# An antibody Fv against a DUF2934 domain protein

The target was a DUF2934 domain-containing protein from Verrucomicrobiota, and the sequence used may represent a single domain of it.

Target sequence: MMKGAAMKKKAGKKGEPVEQPNPVTPGVTKALVRQHAYEMFRDKLPDRPLTLEDWVLAEKDLVSSMEAENAPK

The site comprised a helical stretch from Ala31 to Met40, another from Leu62 to Glu69, and loop residues including Gly27, Thr29, Arg42 and Asp43. The binder was an antibody Fv, whose heavy chain (HC) and light chain (LC) are each numbered sequentially here.

Starting design: VH: QVQLVQSGAEVRKPGASTKVSCKASGYNFTDKYIHWVRQAPGQGLEWMGIINPSSGSATYAQKLQGRVTMTRDTSTSTVYMELSSLRSEDTAVYYCARIVPAKGVSSGNFRYWGQGTLVTVSS VL: QSVLTQPSSVSGTPGQRVTISCSGSSSNIGIYGVNWYQQLPGTAPKLLIYGNNNRPSGVPDRFSGSKSGTSASLAISGLQSEDEADYYCAAWDDSLKEHVFGGGTKLTVL

In silico complex, binder last:
Amino acid sequence: MMKGAAMKKKAGKKGEPVEQPNPVTPGVTKALVRQHAYEMFRDKLPDRPLTLEDWVLAEKDLVSSMEAENAPK
Amino acid sequence: QVQLVQSGAEVRKPGASTKVSCKASGYNFTDKYIHWVRQAPGQGLEWMGIINPSSGSATYAQKLQGRVTMTRDTSTSTVYMELSSLRSEDTAVYYCARIVPAKGVSSGNFRYWGQGTLVTVSS
Amino acid sequence: QSVLTQPSSVSGTPGQRVTISCSGSSSNIGIYGVNWYQQLPGTAPKLLIYGNNNRPSGVPDRFSGSKSGTSASLAISGLQSEDEADYYCAAWDDSLKEHVFGGGTKLTVL
Repeated sequence: MMKGAAMKKKAGKKGEPVEQPNPVTPGVTKALVRQHAYEMFRDKLPDRPLTLEDWVLAEKDLVSSMEAENAPK
Repeated sequence: QVQLVQSGAEVRKPGASTKVSCKASGYNFTDKYIHWVRQAPGQGLEWMGIINPSSGSATYAQKLQGRVTMTRDTSTSTVYMELSSLRSEDTAVYYCARIVPAKGVSSGNFRYWGQGTLVTVSS
Repeated sequence: QSVLTQPSSVSGTPGQRVTISCSGSSSNIGIYGVNWYQQLPGTAPKLLIYGNNNRPSGVPDRFSGSKSGTSASLAISGLQSEDEADYYCAAWDDSLKEHVFGGGTKLTVL
């Protein structure tokens, strides 16, 4: 039996939301990441739930924004 | 110094369009989202939408969908807000603004504001 | 109608303590930190309080904020004539996916 056929199939479920993971960055709250993610992906949200990759990108973009605000003059 | 400097006041007739500019300085323009907020005379603040200056992607408040367009020019570090099919109730001061996120809190805040642009819609 | 509800006006005399309320819902103030903005006549709004109760540098400690459930409050102690302004609460709203503001409160110093 080819395991490759099973590995080539789409995920068995569709439409289930991807829950927001806990942030990994100290001092960054789950709510702050969610607000930022909703702003970043606002145009996509009516059509699909956010993926794990989306949540990770949102936290990275948020943290980068925070570091830029703390840059020396 | 972070600064947001807006174009001057405008007078328009109903049915026309207006395009307000907001020039950013003192930071890397494409790194931060720009928001637009308006305020009718004697009224409160109303969020209009957000633009990502890096990609040019913008989304708008649901009540303004279809009448507002936000764009940017990275070569001049400037964002634009265009409102079409103007009505008298669109008379307002229009502000560009920037959110600053902070650690340990559960929301971002509008730390930097442009000086505002009065758009008057009258017949 | 504003998504966040504030009284239209509040008054006090110099030296008094006044409070300005802000009522929201579980989709905004119940989840997200509340920001407060002061607007002097003819000027852009200025950030006064962020994340419920934090003061930016340069804001006197007589300004304070608090939140309970879906309501927030701005308190001004030792009221001064220069505090006469409009005050707005603001928050993110998950249901609308928009920033929402209160209708504003005009503070009069008598």

All complexes were computer models, and all outcomes were predictions drawn from them rather than measurements. Each candidate was made from the best design so far, the incumbent, and compared with it.

## The helix face and its surroundings

The first candidate combined LC Y32F and LC K97V. Tyr32, in CDR-L1, had packed against target Ala31 and hydrogen-bonded to Arg34. Lys97, in CDR-L3, had lain against target Tyr38 and Leu45, with its backbone bonded to Arg42. The variant was predicted to perform far better against the target, and it became the incumbent. Phe32 rested on Ala31, Arg34 and Gln35, while Val97 kept the backbone bond and packed on Tyr38 and Arg42. HC Tyr33 also gained packing on target Glu39, and LC Asp94 on Arg34. Broader nonpolar contact and the removal of a positive charge near Arg42 may both have helped, but neither swap was tested alone.

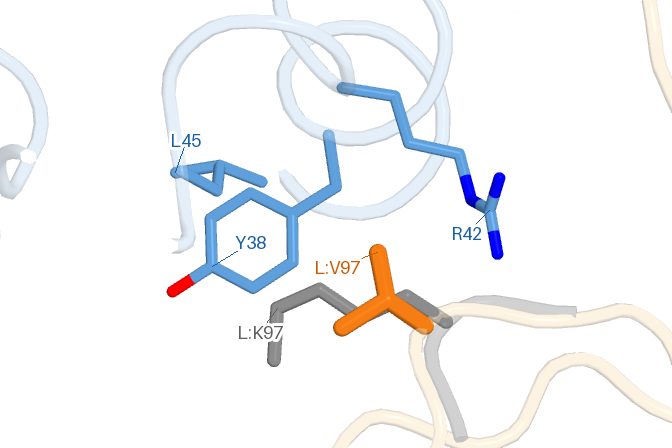
LC K97V beside target Tyr38, Arg42 and Leu45, with the old side chain in gray, the new one in orange and target residues in blue. Throughout, dashed lines are the polar contacts of just the one model drawn; only those that persist from model to model count as bonds in the text.

HC R98P and HC P101L came next, both in CDR-H3. Arg98 had formed a salt bridge with target Glu69, and Pro101 had sat against Leu32, Leu62 and Met66. The models flagged a large possible loss of affinity, and the pair was dropped. The variant could not be placed on the target with confidence. Losing the charge pair, or disturbing the loop by adding one proline and removing another, could each have been responsible.

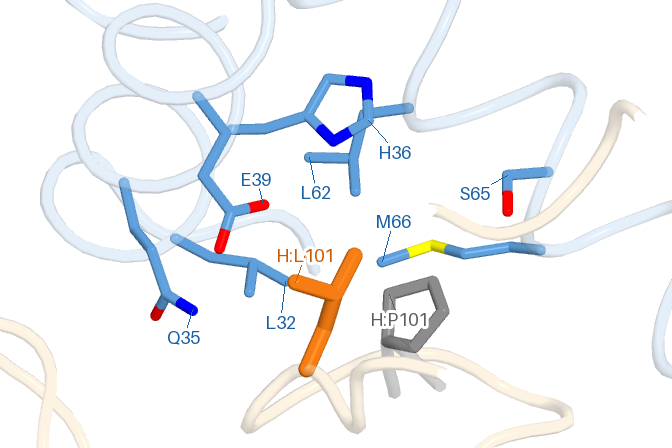
HC P101L, overlaid on the incumbent's pose, near target Leu32, Leu62 and Met66.

HC G108N added a side chain to a CDR-H3 glycine whose backbone had hydrogen-bonded to target Gln35. Predicted binding was impaired, and the glycine stayed. Asn108 preserved that bond, packed on Gln35 and bonded to Glu39, so the contacts did not explain the loss. The loop may have needed glycine's small size or conformational freedom.

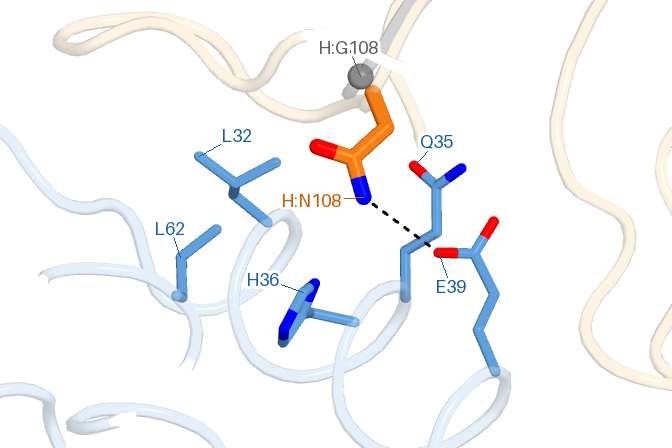
HC G108N near target Leu32, Gln35 and Glu39.

HC N28T altered a CDR-H1 residue that had no lasting contact with the target. This swap was predicted to leave the interaction essentially alone and was not kept. Thr28 likewise stayed clear of the target, which probably explained the indifference, although LC Asp94 lost its packing on target Tyr38.

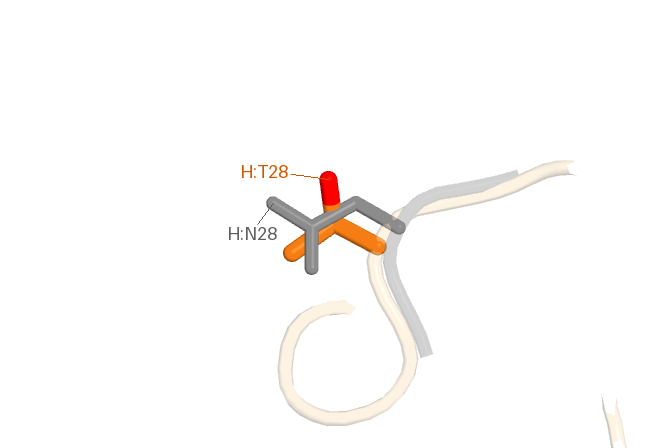
HC N28T, with no target residue near enough to be drawn.

The next candidate paired HC S106R with LC F32L. Ser106 had only grazed target Thr29, Ala31, Leu32 and Gln35, whereas Phe32 had packed on Ala31, Arg34 and Gln35. In the models, it performed far worse than the incumbent and was set aside. Leu32 of the LC no longer reached Arg34, and HC Arg106 merely brushed target Thr29 and Leu32. The lost aromatic surface or the awkward addition of a long, charged side chain could have been the cause.

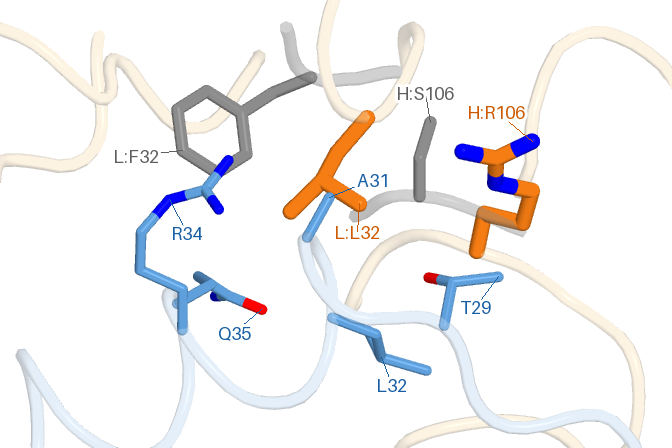
LC F32L and HC S106R around target Thr29, Ala31, Leu32, Arg34 and Gln35.

## Around Tyr38, Glu39 and Arg42

LC W92F exchanged the CDR-L3 tryptophan that had lain across target Gln35, Tyr38 and Glu39. The prediction pointed to a gain in affinity, and this candidate became the incumbent. Phe92 touched the same residues, and LC Asp94 lost its packing on Tyr38, so no added contact accounted for the gain. The smaller ring perhaps fitted the helix surface more easily while still offering a flat aromatic face.

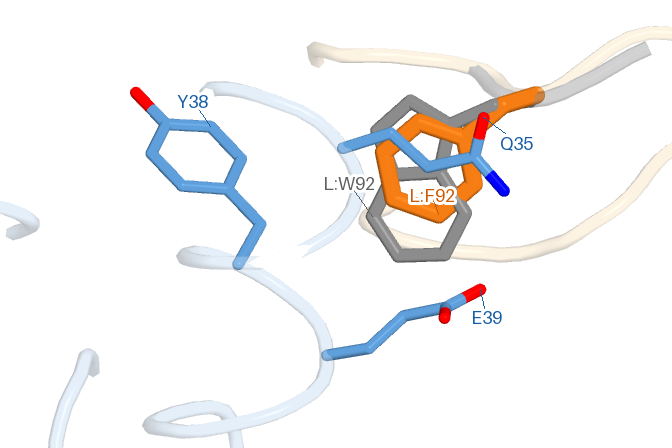
LC W92F against target Gln35, Tyr38 and Glu39.

HC T59N changed a CDR-H2 threonine that had hydrogen-bonded to target Arg42 and packed on Arg42 and Asp43. Modelled binding was impaired, so the threonine remained. Asn59 retained the packing but bonded to the Asp43 backbone instead of Arg42, and HC Tyr33 lost contact with target Glu39. A short hydroxyl side chain was apparently better placed than an amide to engage the arginine.

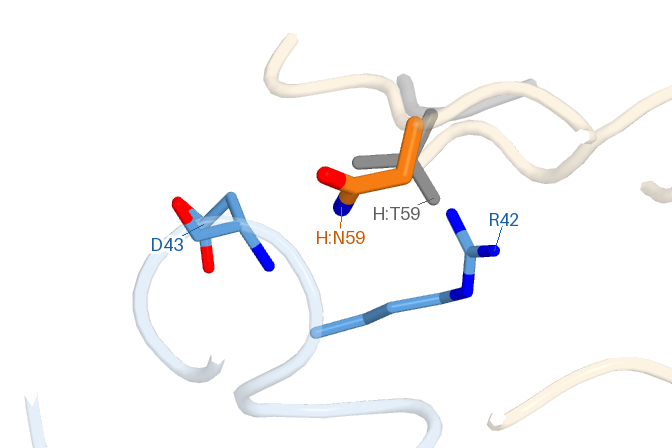
HC T59N beside target Arg42 and Asp43.

HC S107G was then tried with LC V97N. Ser107 had made glancing contact with target Leu32 and Gln35, while Val97 had packed on Tyr38 and Arg42 and bonded to Arg42 through its backbone. Together they left the computed interaction about as strong as before, and neither was adopted. Gly107 stayed marginal, and Asn97 kept valine's contacts while adding a bond to the Tyr38 backbone. LC Asp94 shifted its packing from target Arg34 to Tyr38. Unless the swaps offset each other, LC position 97 seemed to accept a compact, uncharged residue whether polar or not.

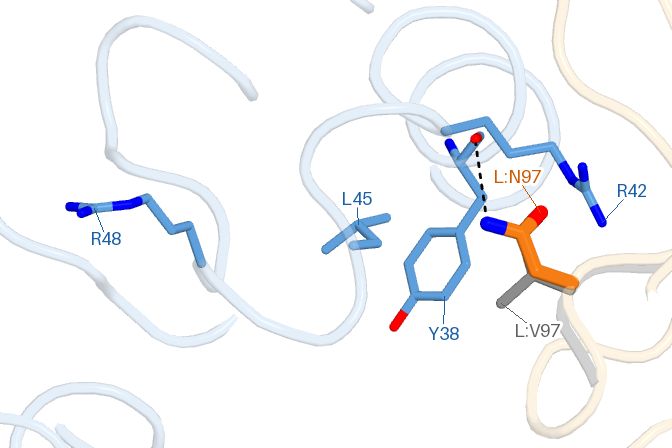
LC V97N near target Tyr38, Arg42, Leu45 and Arg48.

LC E98D shortened the acidic side chain that had formed a salt bridge with target Arg42. The variant was predicted to perform on par with the incumbent, which was retained. Asp98 made the same bridge, suggesting that the flexible arginine could meet a carboxylate at either length.

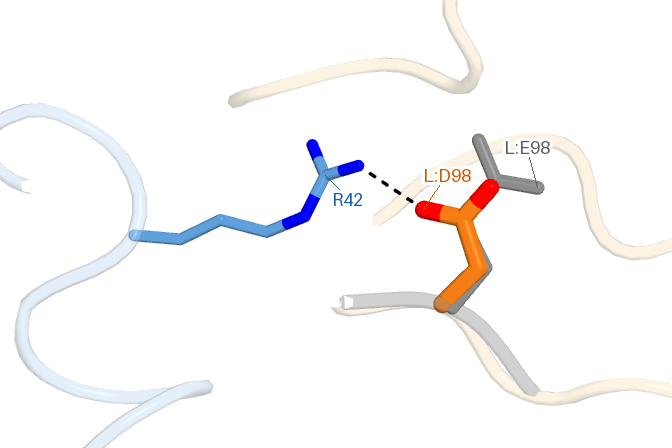
LC E98D opposite target Arg42.

## CDR-L3 and its neighbouring loops

LC F92L was combined with LC H99S. Phe92 had covered target Gln35, Tyr38 and Glu39, and His99 had hydrogen-bonded to Glu39. A large possible loss of affinity was flagged in the models, and the candidate was discarded. Neither new side chain held on to Glu39, and the binder shifted on the target. HC Lys32 lost its bonds to target Ser65, and HC Pro101 left target Leu32. New contacts, including a bond from HC Ser107 to Glu39, did not compensate. Shrinking both residues probably removed support that had set the binder's orientation.

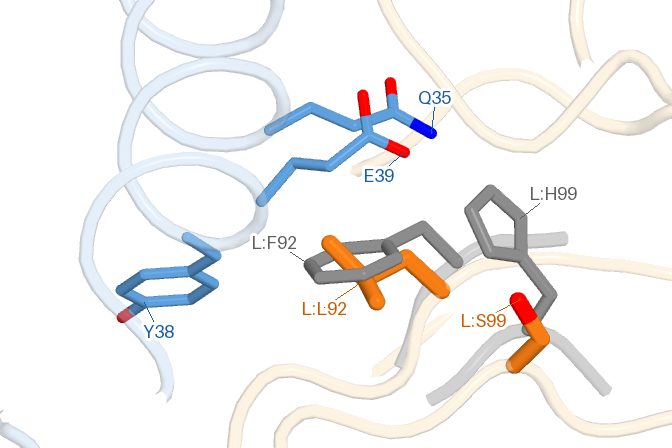
LC F92L and LC H99S near target Gln35, Tyr38 and Glu39.

LC F32P and LC F92Y replaced the phenylalanines that between them had covered target Ala31, Arg34, Gln35, Tyr38 and Glu39. Predicted binding was severely impaired, and both phenylalanines stayed. No reliable binding arrangement emerged. Proline may have distorted CDR-L1 as well as removing a ring, and the tyrosine hydroxyl may have been hard to accommodate, but the effects could not be separated.

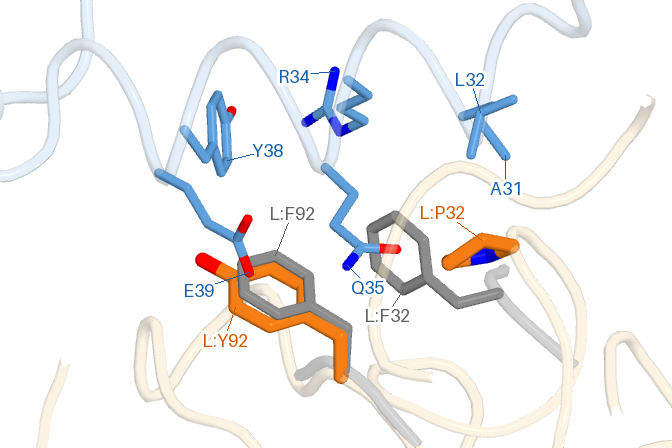
LC F32P and LC F92Y, overlaid on the incumbent's pose, along target Ala31, Arg34, Gln35, Tyr38 and Glu39.

LC S95F placed a large ring where serine had made no persistent target contact. The swap was expected to leave the interaction much as it was and was not carried forward. Phe95 found no stable partner either, so its hydrophobic surface presumably went unused.

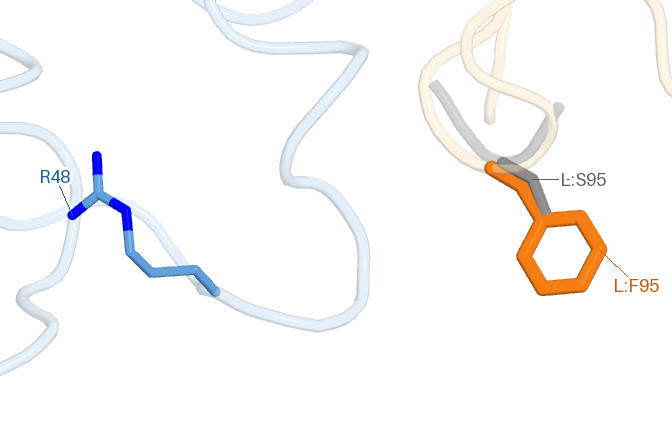
LC S95F with target Arg48 nearby.

HC G108T was paired with LC F92W. Gly108 had bonded through its backbone to target Gln35, and Phe92 had packed on Gln35, Tyr38 and Glu39. The variant was computed to perform far worse than the incumbent and was dropped. Thr108 added a side-chain bond to Gln35, and Trp92 kept the ring's partners. Elsewhere, however, packing was lost between HC Tyr33 and target Glu39, HC Pro101 and target Leu32, and LC Phe32 and target Arg34. Tryptophan had already ranked below phenylalanine here, and enlarging both residues beside Gln35 may have compounded the crowding.

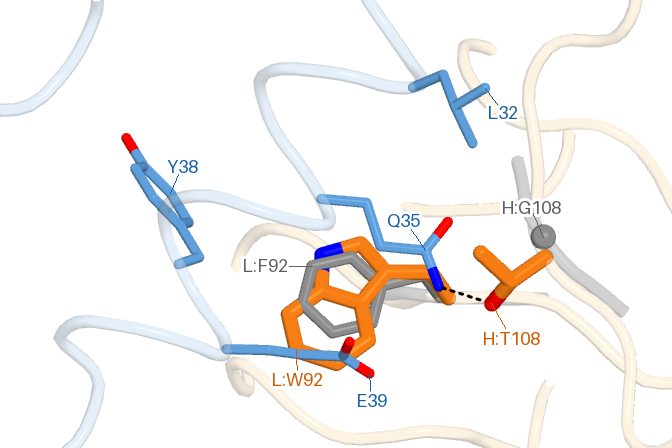
LC F92W and HC G108T around target Leu32, Gln35, Tyr38 and Glu39.

## The heavy-chain loops

HC T59S removed a methyl group from the threonine that had bonded to target Arg42 and rested on Arg42 and Asp43. The prediction suggested little effect on affinity, and the incumbent stood. Ser59 reproduced all these contacts. Read alongside the asparagine result, this implied that the hydroxyl mattered more than the methyl.

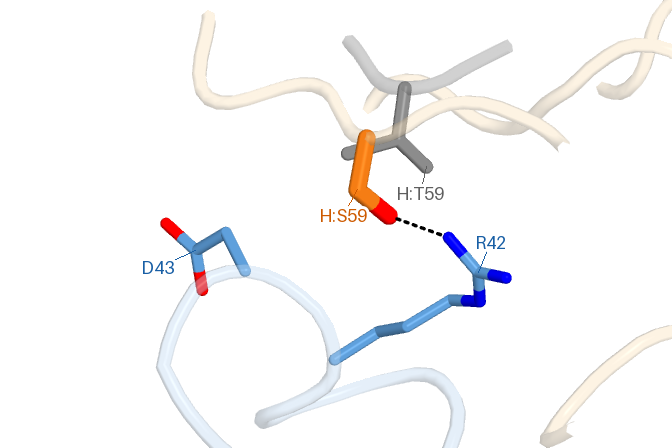
HC T59S beside target Arg42 and Asp43.

HC K103R changed a CDR-H3 lysine that had lain against target Gly27 and Met66. Modelled binding was essentially unchanged, so the swap was not kept. Arg103 remained on Met66 and traded the Gly27 contact for a hydrogen bond to the Pro26 backbone, apparently an even exchange.

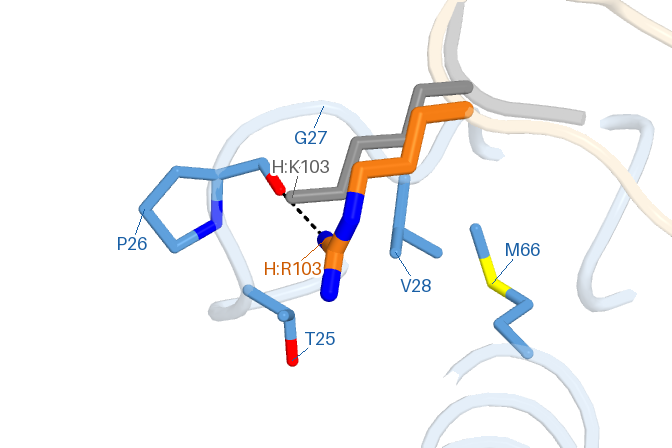
HC K103R near target Pro26, Gly27 and Met66.

HC Y33N was tested with HC S107A. Tyr33, in CDR-H1, had packed on target Glu39 and Met40, while Ser107 had skimmed Leu32 and Gln35. The pair was predicted to weaken the interaction and was set aside. Asn33 hydrogen-bonded to Glu39 but no longer reached Met40, and Ala107 remained peripheral. HC Lys32, Pro101 and Lys103 also lost contacts. The missing ring seemed the likelier cause, since polar bonds would not replace cover for a methionine, but it was not isolated.

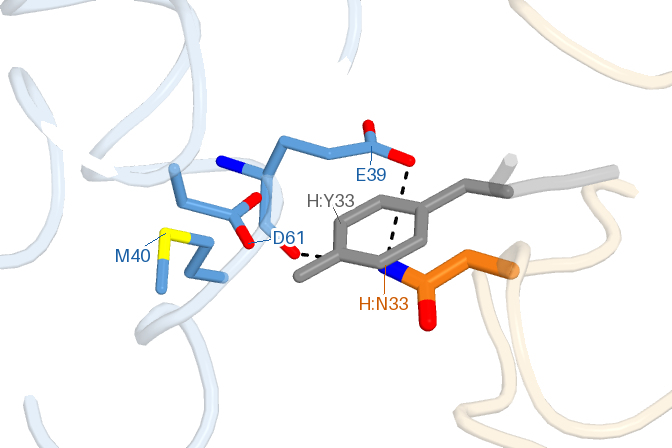
HC Y33N near target Glu39, Met40 and Asp61.

HC A102I and HC K103I were introduced together. Ala102 had scarcely touched target Leu32 and Met66, and Lys103 had packed on Gly27 and Met66. The variant was predicted to perform about as well as the incumbent, which stayed in place. Both isoleucines repeated their predecessors' contacts. HC position 103 therefore seemed to contribute through its hydrocarbon portion rather than its charge.

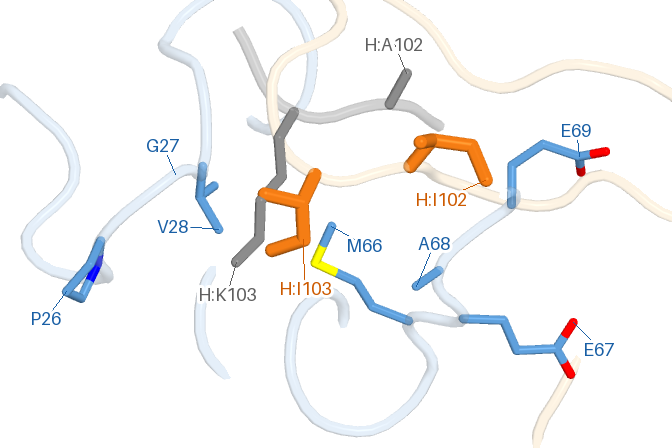
HC K103I and HC A102I near target Pro26, Gly27 and Met66.

## What the target wants from a binder

The best design carried LC Y32F, LC W92F and LC K97V, with the HC unchanged. It was predicted to bind far better than the starting design, and its interface was modelled with confidence.

Final design: VH: QVQLVQSGAEVRKPGASTKVSCKASGYNFTDKYIHWVRQAPGQGLEWMGIINPSSGSATYAQKLQGRVTMTRDTSTSTVYMELSSLRSEDTAVYYCARIVPAKGVSSGNFRYWGQGTLVTVSS VL: QSVLTQPSSVSGTPGQRVTISCSGSSSNIGIFGVNWYQQLPGTAPKLLIYGNNNRPSGVPDRFSGSKSGTSASLAISGLQSEDEADYYCAAFDDSLVEHVFGGGTKLTVL

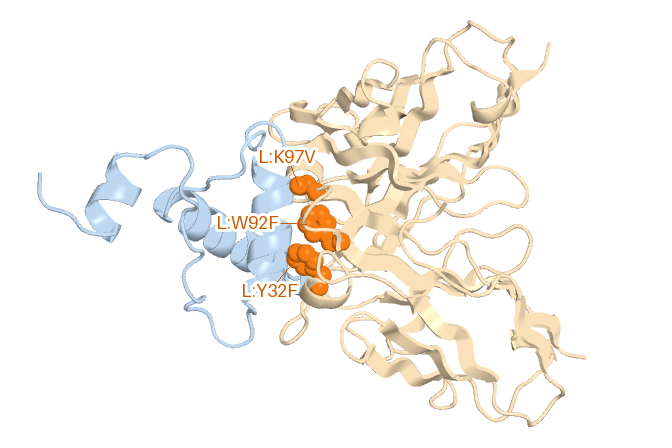
The final complex, with the target in pale blue, the binder in pale orange and side chains that differ from the start as orange spheres.

The predictions favored aromatic cover along the target helix from Ala31 to Met40. Phenylalanine at LC 92 had the clearest support, while LC Phe32 and HC Tyr33 were supported by paired swaps. Around target Arg42, they favored a small hydroxyl residue at HC 59, either acid at LC 98, and a compact, uncharged residue at LC 97.

The best design also kept LC His99 on target Glu39, LC Asp94 on Arg34, HC Lys32 and Arg98 on Glu69, and HC Pro101 against Leu32, Leu62 and Met66, although none was varied alone. HC 28, HC 102, HC 103 and LC 95 tolerated the swaps tried without predicted benefit.

The models argued against replacing HC Gly108, adding bulk beside target Gln35, trading the aromatic rings for smaller side chains, and introducing prolines at contact positions. Extra hydrogen bonds did not by themselves improve predicted binding, which appeared to depend more on side chains of the right size and shape.